Biochemist: The target is a peptidase S24/S26A/S26B/S26C domain-containing protein from Thermomonas.

Target sequence: METTTANVRIELAQDTLRQFGFLRMRATGSSMLPAIAPGDLLTFRACSADQAQPGQVVLLRRSQGLVAHRLVACEGALLTTRGDALAATDEPAATASLLGVLVGQERGLRNLPAGGRYWLRRQRAARWLIQRFDAAHRLLNRMPVLVRLAA

Starting binder: DDNENKIVVLIIPIGDDYIRLIIPPNIDPKSKDGYVIIDVSKDGEVKILERYGDVDKEKVQALIDRTKELFNQ

Co-folded model of the target and the binder:
């Protein structure tokens, strides 16, 4: 009934990560700009919530599919995450929804630090700008050179 | 070491008809291992687009079989 290729991809990705321990995906969307850009090749390692640390990018299963956002906190049975380009945190998620942690990132032929260098002043400034202004968000999403410089 | 037994796959939906599997996701001409690119259709048909070298055939088949199962749910 709803066996679309998009749904098959989501389920197969989840199963692959569970069964084989690693998954590679291309990033879509712009919620993790400037650290992760659309088209980046991401490598996730399977892990449980007690193996993930705040500041890492984690892969979660949500109702709409798979989301790769930065872990803010893990408290009890709930995780709090946020996209770097977003001002607000995500709705809390059950720890059981955590599938893995980002351990590899490539842009073109370049290896990048997984999830970027979150603490760098230029990255914090870029995130602040993106969070405040839609035009900056759209500009960085459409101009890969600028995303590389801000990363 | 977990890395020695892993398979890394890139999973790409092709329209509404196929899932493309790329194993390994980065086709590197300097790679010591092999690669395979496979389309799995909604009808369960499997088309091998490219194959080179040696790949873990059992894990590749498991991915194909799981893809077919998911299409049939």
């Amino acid at each position: 009934m709803e066996t679309t290729t998009a749904n098959v991809r989501i389920e197969l990705a989840q199963d692959t990560l569970r069964q084989f321990g690693f998954l590679r995906m291309r990033a879509t969307g712009s919620s993790m700009l400037p650290a992760i850009a659309p088209g980046d090749l991401l490598t996730f390692r399977a892990c449980s919530a007690d193996q993930a640390q705040p500041g890492q990018v984690v892969l979660l299963r949500r109702s709409q599919g798979l989301v790769a956002h930065r872990l803010v906190a893990c408290e009890g049975a709930l995780l709090t995450t946020r996209g770097d380009a977003l001002a607000a945190t995500d709705e809390p998620a059950a720890t059981a929804s955590l599938l893995g942690v980002l351990v590899g990132q490539e842009r073109g032929l370049r290896n990048l630090p997984a999830g970027g260098r979150y603490w760098l002043r230029r990255q914090r400034a870029a995130r602040w700008l993106i969070q405040r202004f839609d035009a900056a968000h759209r500009l960085l999403n459409r101009m890969p050179v600028l995303v590389r410089l801000a990363a | 070491d977990d890395n020695e037994n892993k398979i890394v796959v890139l999973i790409i939906p092709i329209g509404d008809d196929y899932i493309r599997l790329i194993i390994p996701p980065n086709i590197d001409p300097k790679s010591k291992d092999g690669y395979v690119i496979i389309d799995v259709s909604k009808d369960g048909e499997v088309k091998i687009l490219e194959r080179y070298g040696d790949v873990d055939k059992e894990k590749v088949q498991a991915l194909i079989d799981r893809t077919k199962e998911l299409f049939n749910q």

Structural biologist: Every structure and effect on binding here is computed, not measured.

Biochemist: Would changing the binder's Val8 to Trp, Asp16 to Ser and Ile19 to Val help or hurt?

Structural biologist: Hurt, badly, in the prediction. Originally, strand residue Val8 rests against the target's Arg24, loop residue Asp16 grazes its Thr5, and second-strand Ile19 packs against its Thr5, Val8 and Arg9. The variant has no reliable placement, so I can't single out a cause.

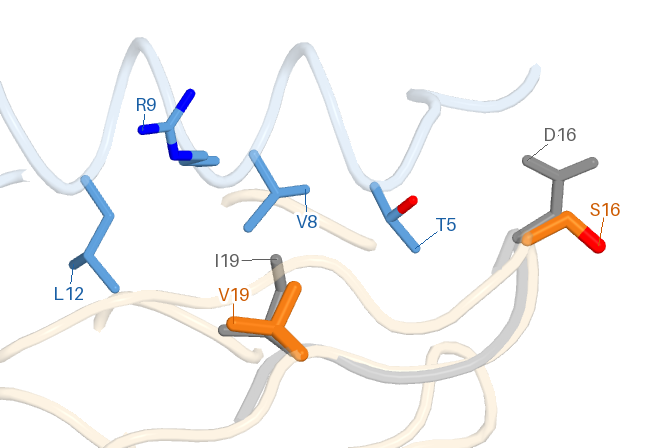
Ile19 to Val and Asp16 to Ser near the target's Thr5, Val8, Arg9 and Leu12, with old side chains gray, new ones orange and target residues blue. Throughout, dashed lines are the polar contacts of just the one model drawn; the text goes by what most predictions agree on, which may be fewer bonds.

Biochemist: Do Lys6 to Arg, Ile19 to Lys and Asn26 to Met make a stronger partner than the running best?

Structural biologist: No, a far weaker one is predicted, with no convincing arrangement. Loop residues Lys6 and Asn26 originally lie by the target's Phe22 and Arg24, respectively. Lysine at 19 would put positive charge beside the target's Val8 and Arg9, a plausible liability.

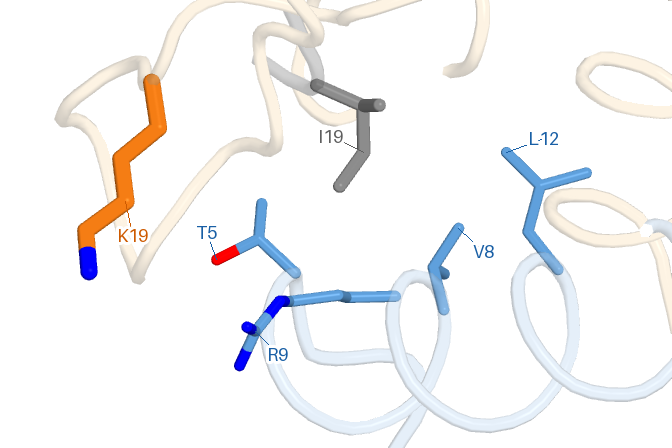
Ile19 to Lys, overlaid on the earlier pose, near the target's Thr5, Val8 and Arg9.

Biochemist: Is binding preserved, improved or reduced following Pro13 to Ala and Asn26 to His?

Structural biologist: Improved, as modelled, so this becomes the running best. In the first strand, alanine keeps proline's packing against the target's Thr5 and Arg9, while a backbone hydrogen bond to Thr5 shifts from the binder's Gly15 to Asp16. His26 hydrogen-bonds to the target's Arg24, which asparagine only brushed. Either change could be responsible.

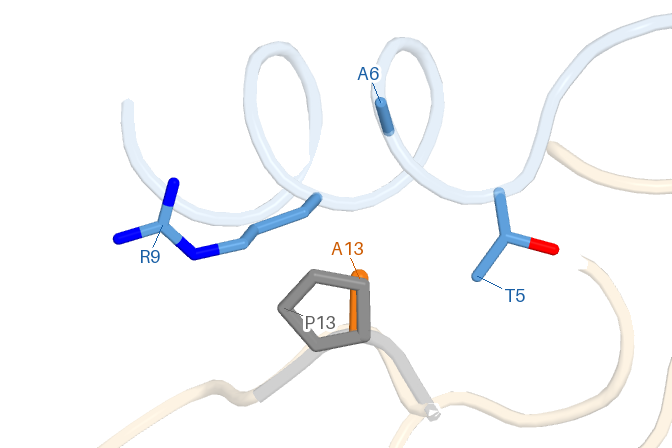
Pro13 to Ala beside the target's Thr5, Ala6 and Arg9.

Biochemist: With Ile19 to Leu and Phe71 to Ile, does it bind more tightly?

Structural biologist: No, predicted binding is much weaker, and the placement is uncertain. Ile19 and the helix residue Phe71 both cover the target's Thr5 and Val8 in the running best. The replacements remain hydrophobic, so shape may matter here.

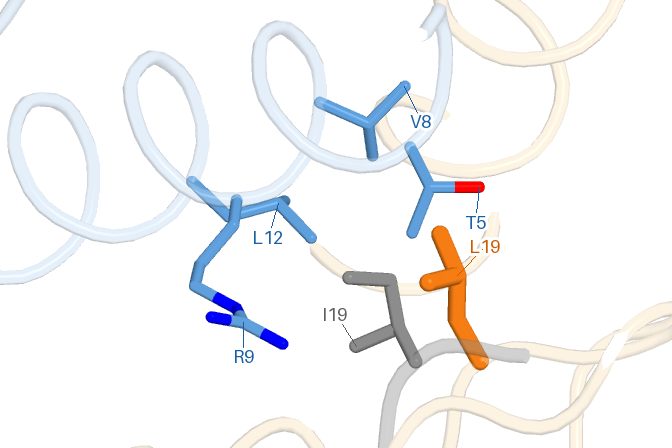
Ile19 to Leu near the target's Thr5, Val8, Arg9 and Leu12.

Biochemist: Up, down or flat for Tyr18 to Glu, His26 to Ile and Leu70 to Val?

Structural biologist: Sharply down, with no dependable complex predicted. Second-strand Tyr18 only skims the target's Thr5, but isoleucine cannot make His26's hydrogen bond. Helical Leu70 packs against the target's Val8, Glu11 and Leu12, and valine is shorter and less suited to helices. Any of these could contribute.

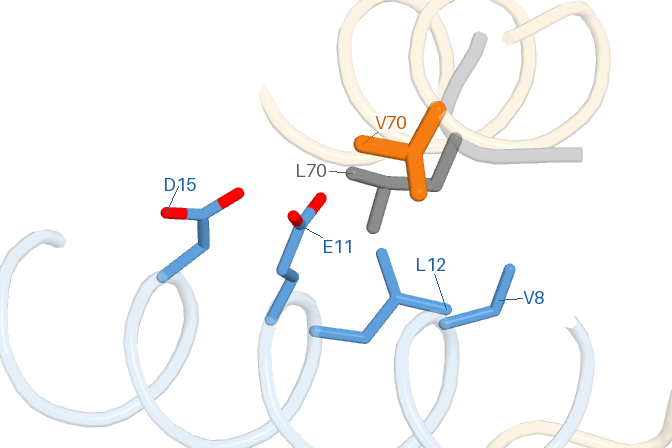
Leu70 to Val near the target's Val8, Glu11, Leu12 and Asp15.

Biochemist: Would Lys59 to Asn and Leu63 to Ile help or hurt?

Structural biologist: Hurt considerably, by prediction. Both helix positions go from packing against the target's Phe20 to hardly reaching it, and the binder's Ile11 loses its backbone hydrogen bond to the target's Arg9. Lysine's long carbon chain and leucine's shape probably cover the ring better.

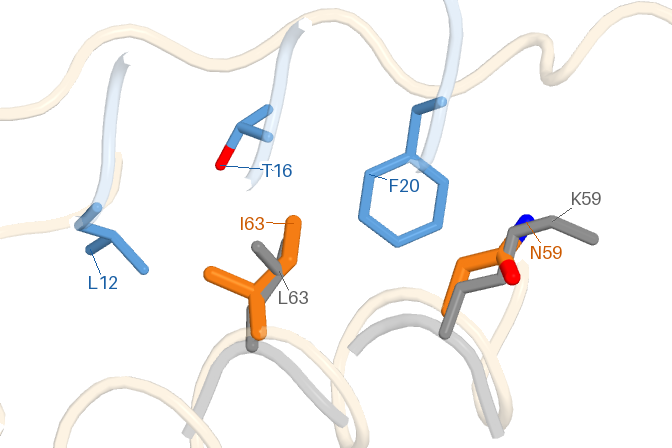
Leu63 to Ile and Lys59 to Asn near the target's Leu12, Thr16 and Phe20.

Biochemist: Do Ala13 to Asn, Asp17 to Leu and Lys42 to Pro give a stronger partner?

Structural biologist: No, a much weaker one is expected, and it has no settled position. Ala13 fits against the target's Thr5 and Arg9, where asparagine might be crowded. Strand residue Asp17 and loop residue Lys42 only graze that Thr5, though changing them could disturb the fold.

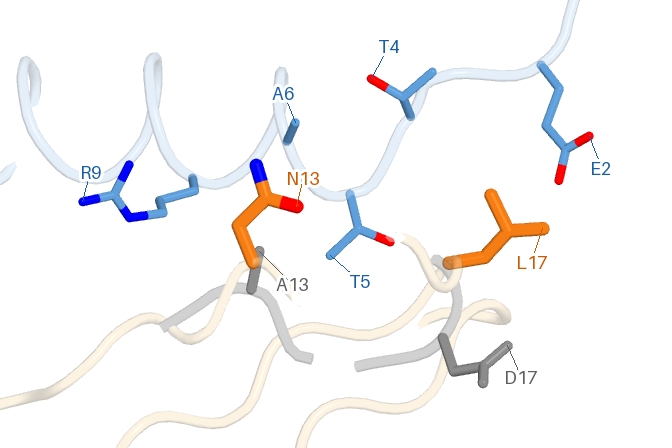
Ala13 to Asn and Asp17 to Leu, overlaid on the earlier pose, near the target's Thr5, Ala6 and Arg9.

Biochemist: Is binding preserved, improved or reduced after Asp16 to Gln and Leu21 to Glu?

Structural biologist: Greatly reduced in the prediction, which offers no trustworthy complex. Asp16 hydrogen-bonds to the backbone and side chain of the target's Thr5, geometry that longer glutamine may miss. Second-strand Leu21 scarcely meets the target's Leu12, but a charge there might unsettle the binder's core.

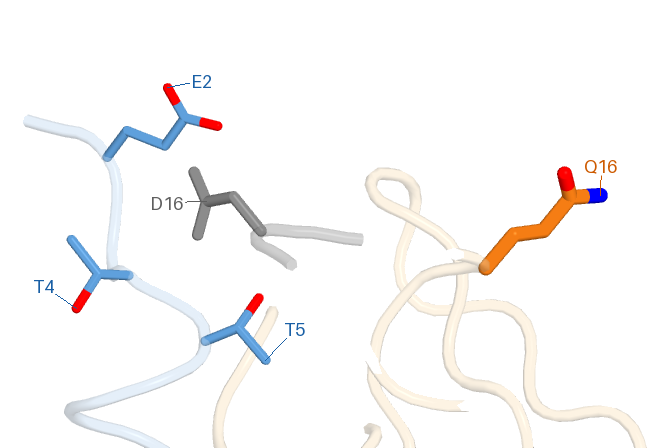
Asp16 to Gln, overlaid on the earlier pose, near the target's Glu2, Thr4 and Thr5.

Biochemist: Does the variant with Pro25 to Arg and His26 to Asn bind more tightly?

Structural biologist: No, predicted binding is essentially unchanged, so the running best stays. Both loop positions lose contact with the target's Arg24, while the binder's Pro29 now packs against it. His26's hydrogen bond therefore looks dispensable, perhaps because the loop compensates.

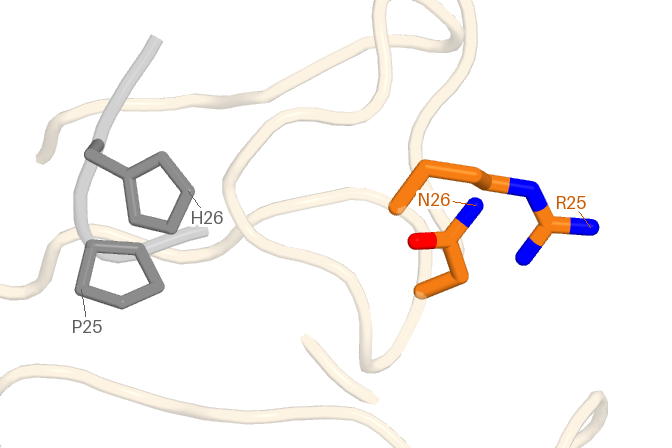
Pro25 to Arg and His26 to Asn, with the old binder overlaid on the new pose and no target residue close enough to draw.

Biochemist: Up, down or flat for Asp16 to Thr and Leu21 to Tyr?

Structural biologist: Far down, with no credible placement computed. Threonine may not reproduce aspartate's hydrogen bonds to the target's Thr5, and tyrosine may be too bulky at 21. These positions again change together, so their effects can't be separated.

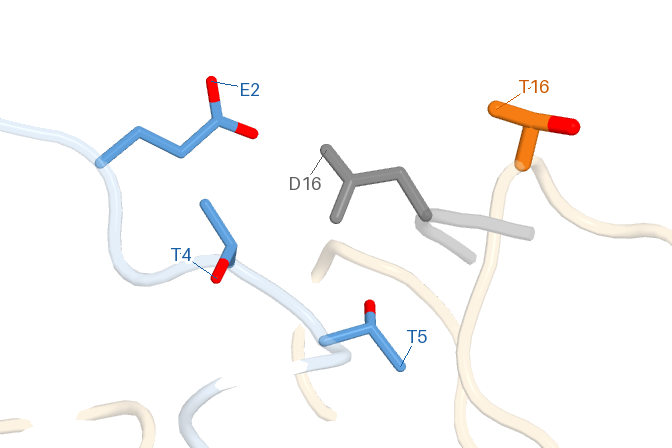
Asp16 to Thr, overlaid on the earlier pose, near the target's Glu2, Thr4 and Thr5.

Biochemist: Would Ala13 to Lys and Arg66 to His help or hurt?

Structural biologist: Hurt severely, and the predicted arrangement is unreliable. Helical Arg66 packs against the target's Leu12 and forms a salt bridge with its Asp15; histidine is shorter and mostly neutral. Lysine at 13 would also bring like charge toward the target's Arg9.

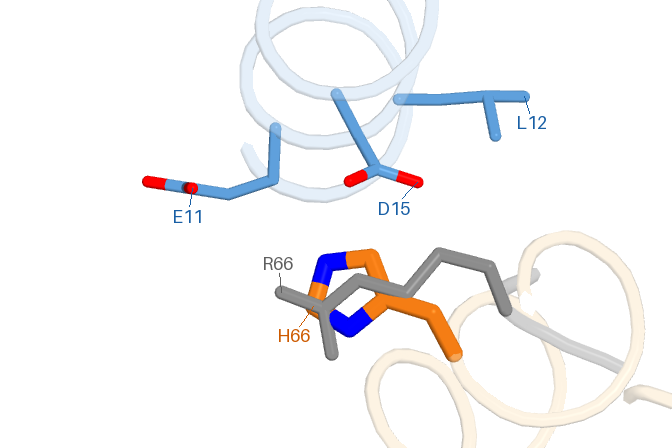
Arg66 to His near the target's Glu11, Leu12 and Asp15.

Biochemist: Do Leu10 to Gln, Pro24 to Gln and Ala62 to Ile make a stronger partner?

Structural biologist: Yes, a much stronger one is predicted, and it becomes the running best. First-strand position 10 switches from the target's Met25 to its Arg24. Previously without steady contacts, second-strand position 24 now hydrogen-bonds to that arginine, and helix position 62 reaches the target's Phe20.

The binder's Ile11 also gains packing on the target's Leu23, Ile27 a backbone hydrogen bond to its Arg24, and Pro29 packing on its Glu106. Polar partners for the arginine and more cover for the ring both make sense, but no change is isolated.

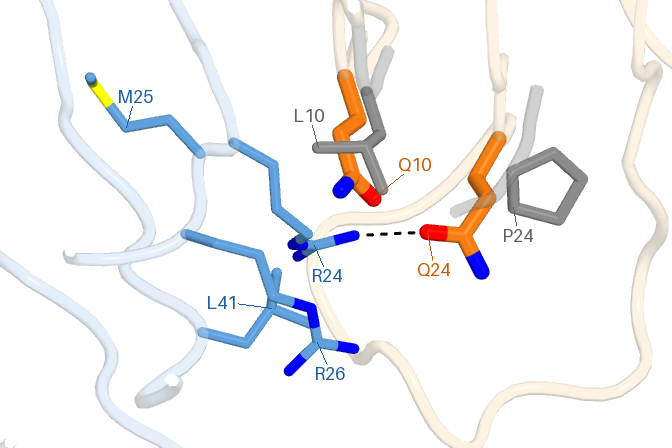
Leu10 to Gln and Pro24 to Gln near the target's Arg24, Met25, Arg26 and Leu41.

Biochemist: Is binding preserved, improved or reduced following Tyr18 to Lys and Asp54 to Glu?

Structural biologist: Preserved, as modelled, and neither is kept. Position 18 still only brushes the target's Thr5, and loop position 54 has no steady contact either way. The binder's Ala13 and Asp16 lose some contact with that threonine, apparently tolerably.

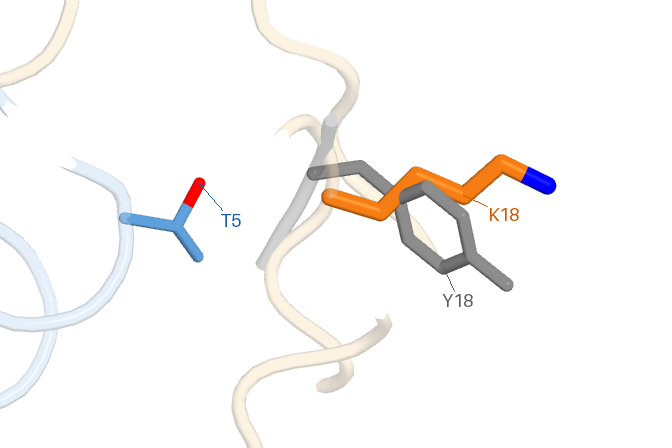
Tyr18 to Lys beside the target's Thr5.

Biochemist: With Gln24 to Asp, Ile48 to Val and Asp54 to Glu, does it bind more tightly?

Structural biologist: No, computed binding is about the same, so the running best stands. A salt bridge replaces the hydrogen bond to the target's Arg24, suggesting either kind of partner serves. Strand position 48 and loop position 54 remain without steady target contacts.

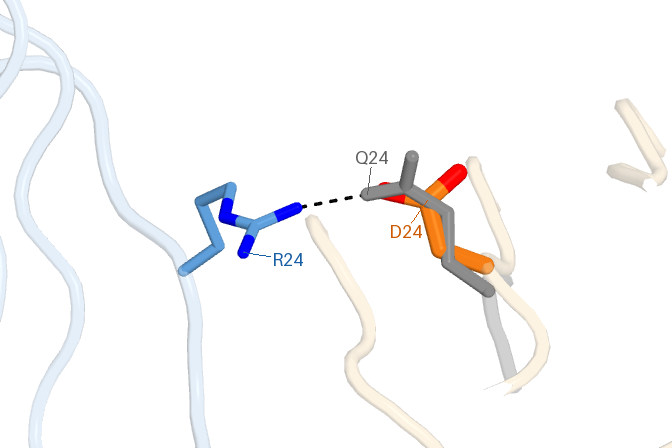
Gln24 to Asp beside the target's Arg24.

Biochemist: Up, down or flat for Ile12 to Val, Ile19 to Arg and Leu70 to Glu?

Structural biologist: Steeply down, with no secure placement predicted. First-strand Ile12 only grazes the target's Arg9, but the other changes put charges against the hydrophobic patch around its Val8. They would also sit near like charges, the target's Arg9 and Glu11, which probably adds to the cost.

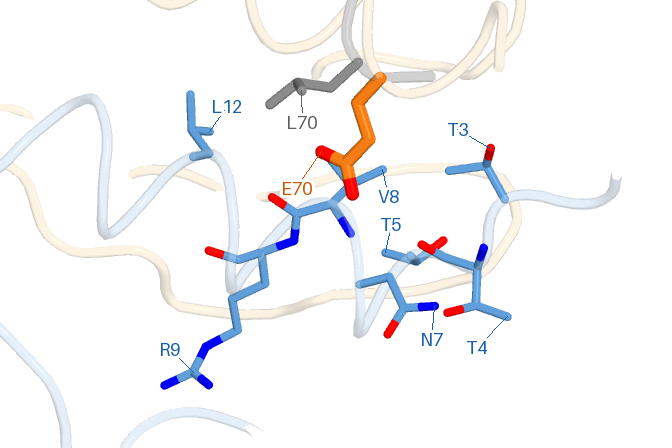
Leu70 to Glu, overlaid on the earlier pose, near the target's Val8, Arg9 and Leu12.

Biochemist: Would Asp2 to Asn and Lys57 to Gln help or hurt?

Structural biologist: Neither, really, in the prediction, and they aren't carried forward. These loop and helix positions have no steady target contact before or after. The binder's Asp16 no longer sits near the target's like-charged Glu2, without evident benefit.

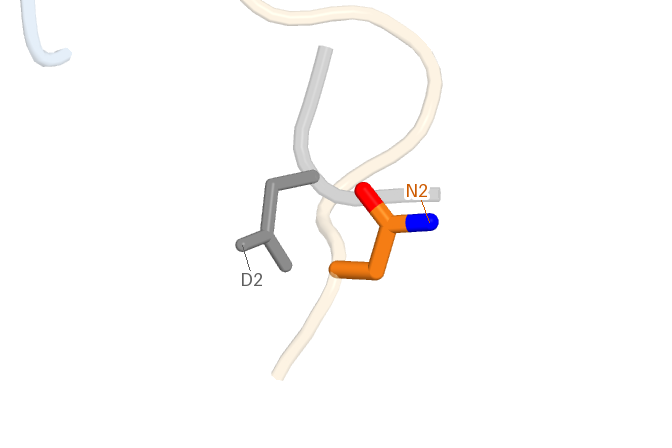
Asp2 to Asn, with no target residue close enough to draw.

Biochemist: Do Gln10 to Glu and Gln73 to His give a stronger partner?

Structural biologist: No, an equivalent one is predicted, leaving the running best in place. Glutamate packs against the target's Arg24 as glutamine does, without forming a salt bridge. The binder's terminal residue loses its backbone hydrogen bond to the target's Thr3, which seems to matter little.

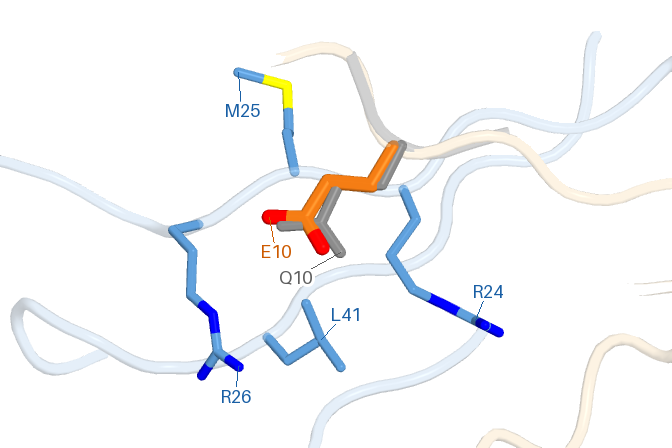
Gln10 to Glu near the target's Arg24, Met25, Arg26 and Leu41.

Biochemist: Is binding preserved, improved or reduced after Ala13 to Pro and Phe71 to Ala?

Structural biologist: Reduced, by prediction. Proline still packs against the target's Thr5 and Arg9, but the backbone hydrogen bond to Thr5 returns from the binder's Asp16 to Gly15. Alanine at 71 only skims the target's Thr3 and Val8, losing the ring's packing. Both changes may contribute.

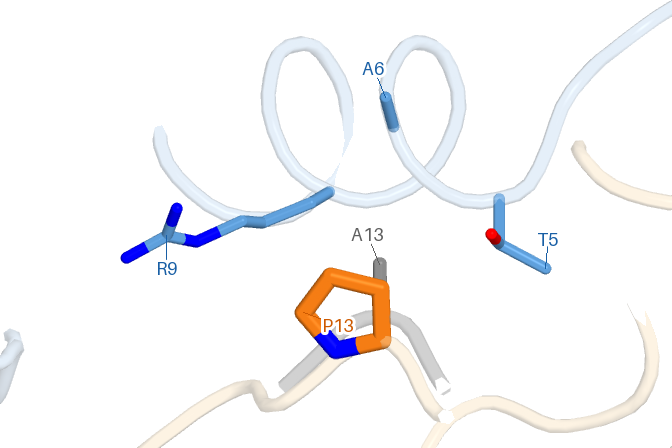
Ala13 to Pro beside the target's Thr5, Ala6 and Arg9.

Biochemist: Which design is best overall?

Structural biologist: The one combining Pro13 to Ala, Asn26 to His, Leu10 to Gln, Pro24 to Gln and Ala62 to Ile. Its interface is confidently modelled, and its predicted binding far exceeds the starting binder's.

Final binder: DDNENKIVVQIIAIGDDYIRLIIQPHIDPKSKDGYVIIDVSKDGEVKILERYGDVDKEKVQILIDRTKELFNQ

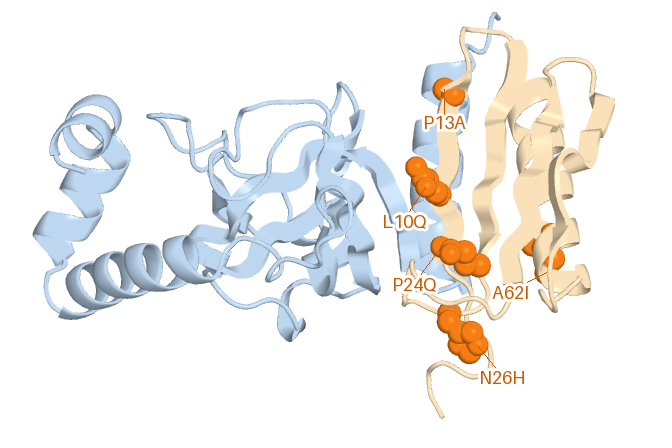
The whole final complex, with the target pale blue, the binder pale orange and side chains differing from the start as orange spheres.

Biochemist: What does this target want from a binder?

Structural biologist: The predictions favor hydrophobic cover for the target's helix from Thr5 to Ala13, supplied by the binder's Ile11, Ile19, Leu70 and Phe71. Alongside, they favor small Ala13, Asp16 hydrogen-bonding to the target's Thr5, and Arg66 pairing with its Asp15. The target's Phe20 suits the long or bulky side chains of the binder's Lys59, Ile62 and Leu63. Its Arg24 suits glutamine or aspartate at binder position 24 and glutamine or glutamate at 10, with backbone hydrogen bonds from the binder's Val9 and Ile27.

Since changes come in groups, the warnings are inferences: avoid charge at binder positions 19 and 70, long or polar side chains at 13, and shrinking or reshaping the side chains that cover the target's Val8 and Phe20.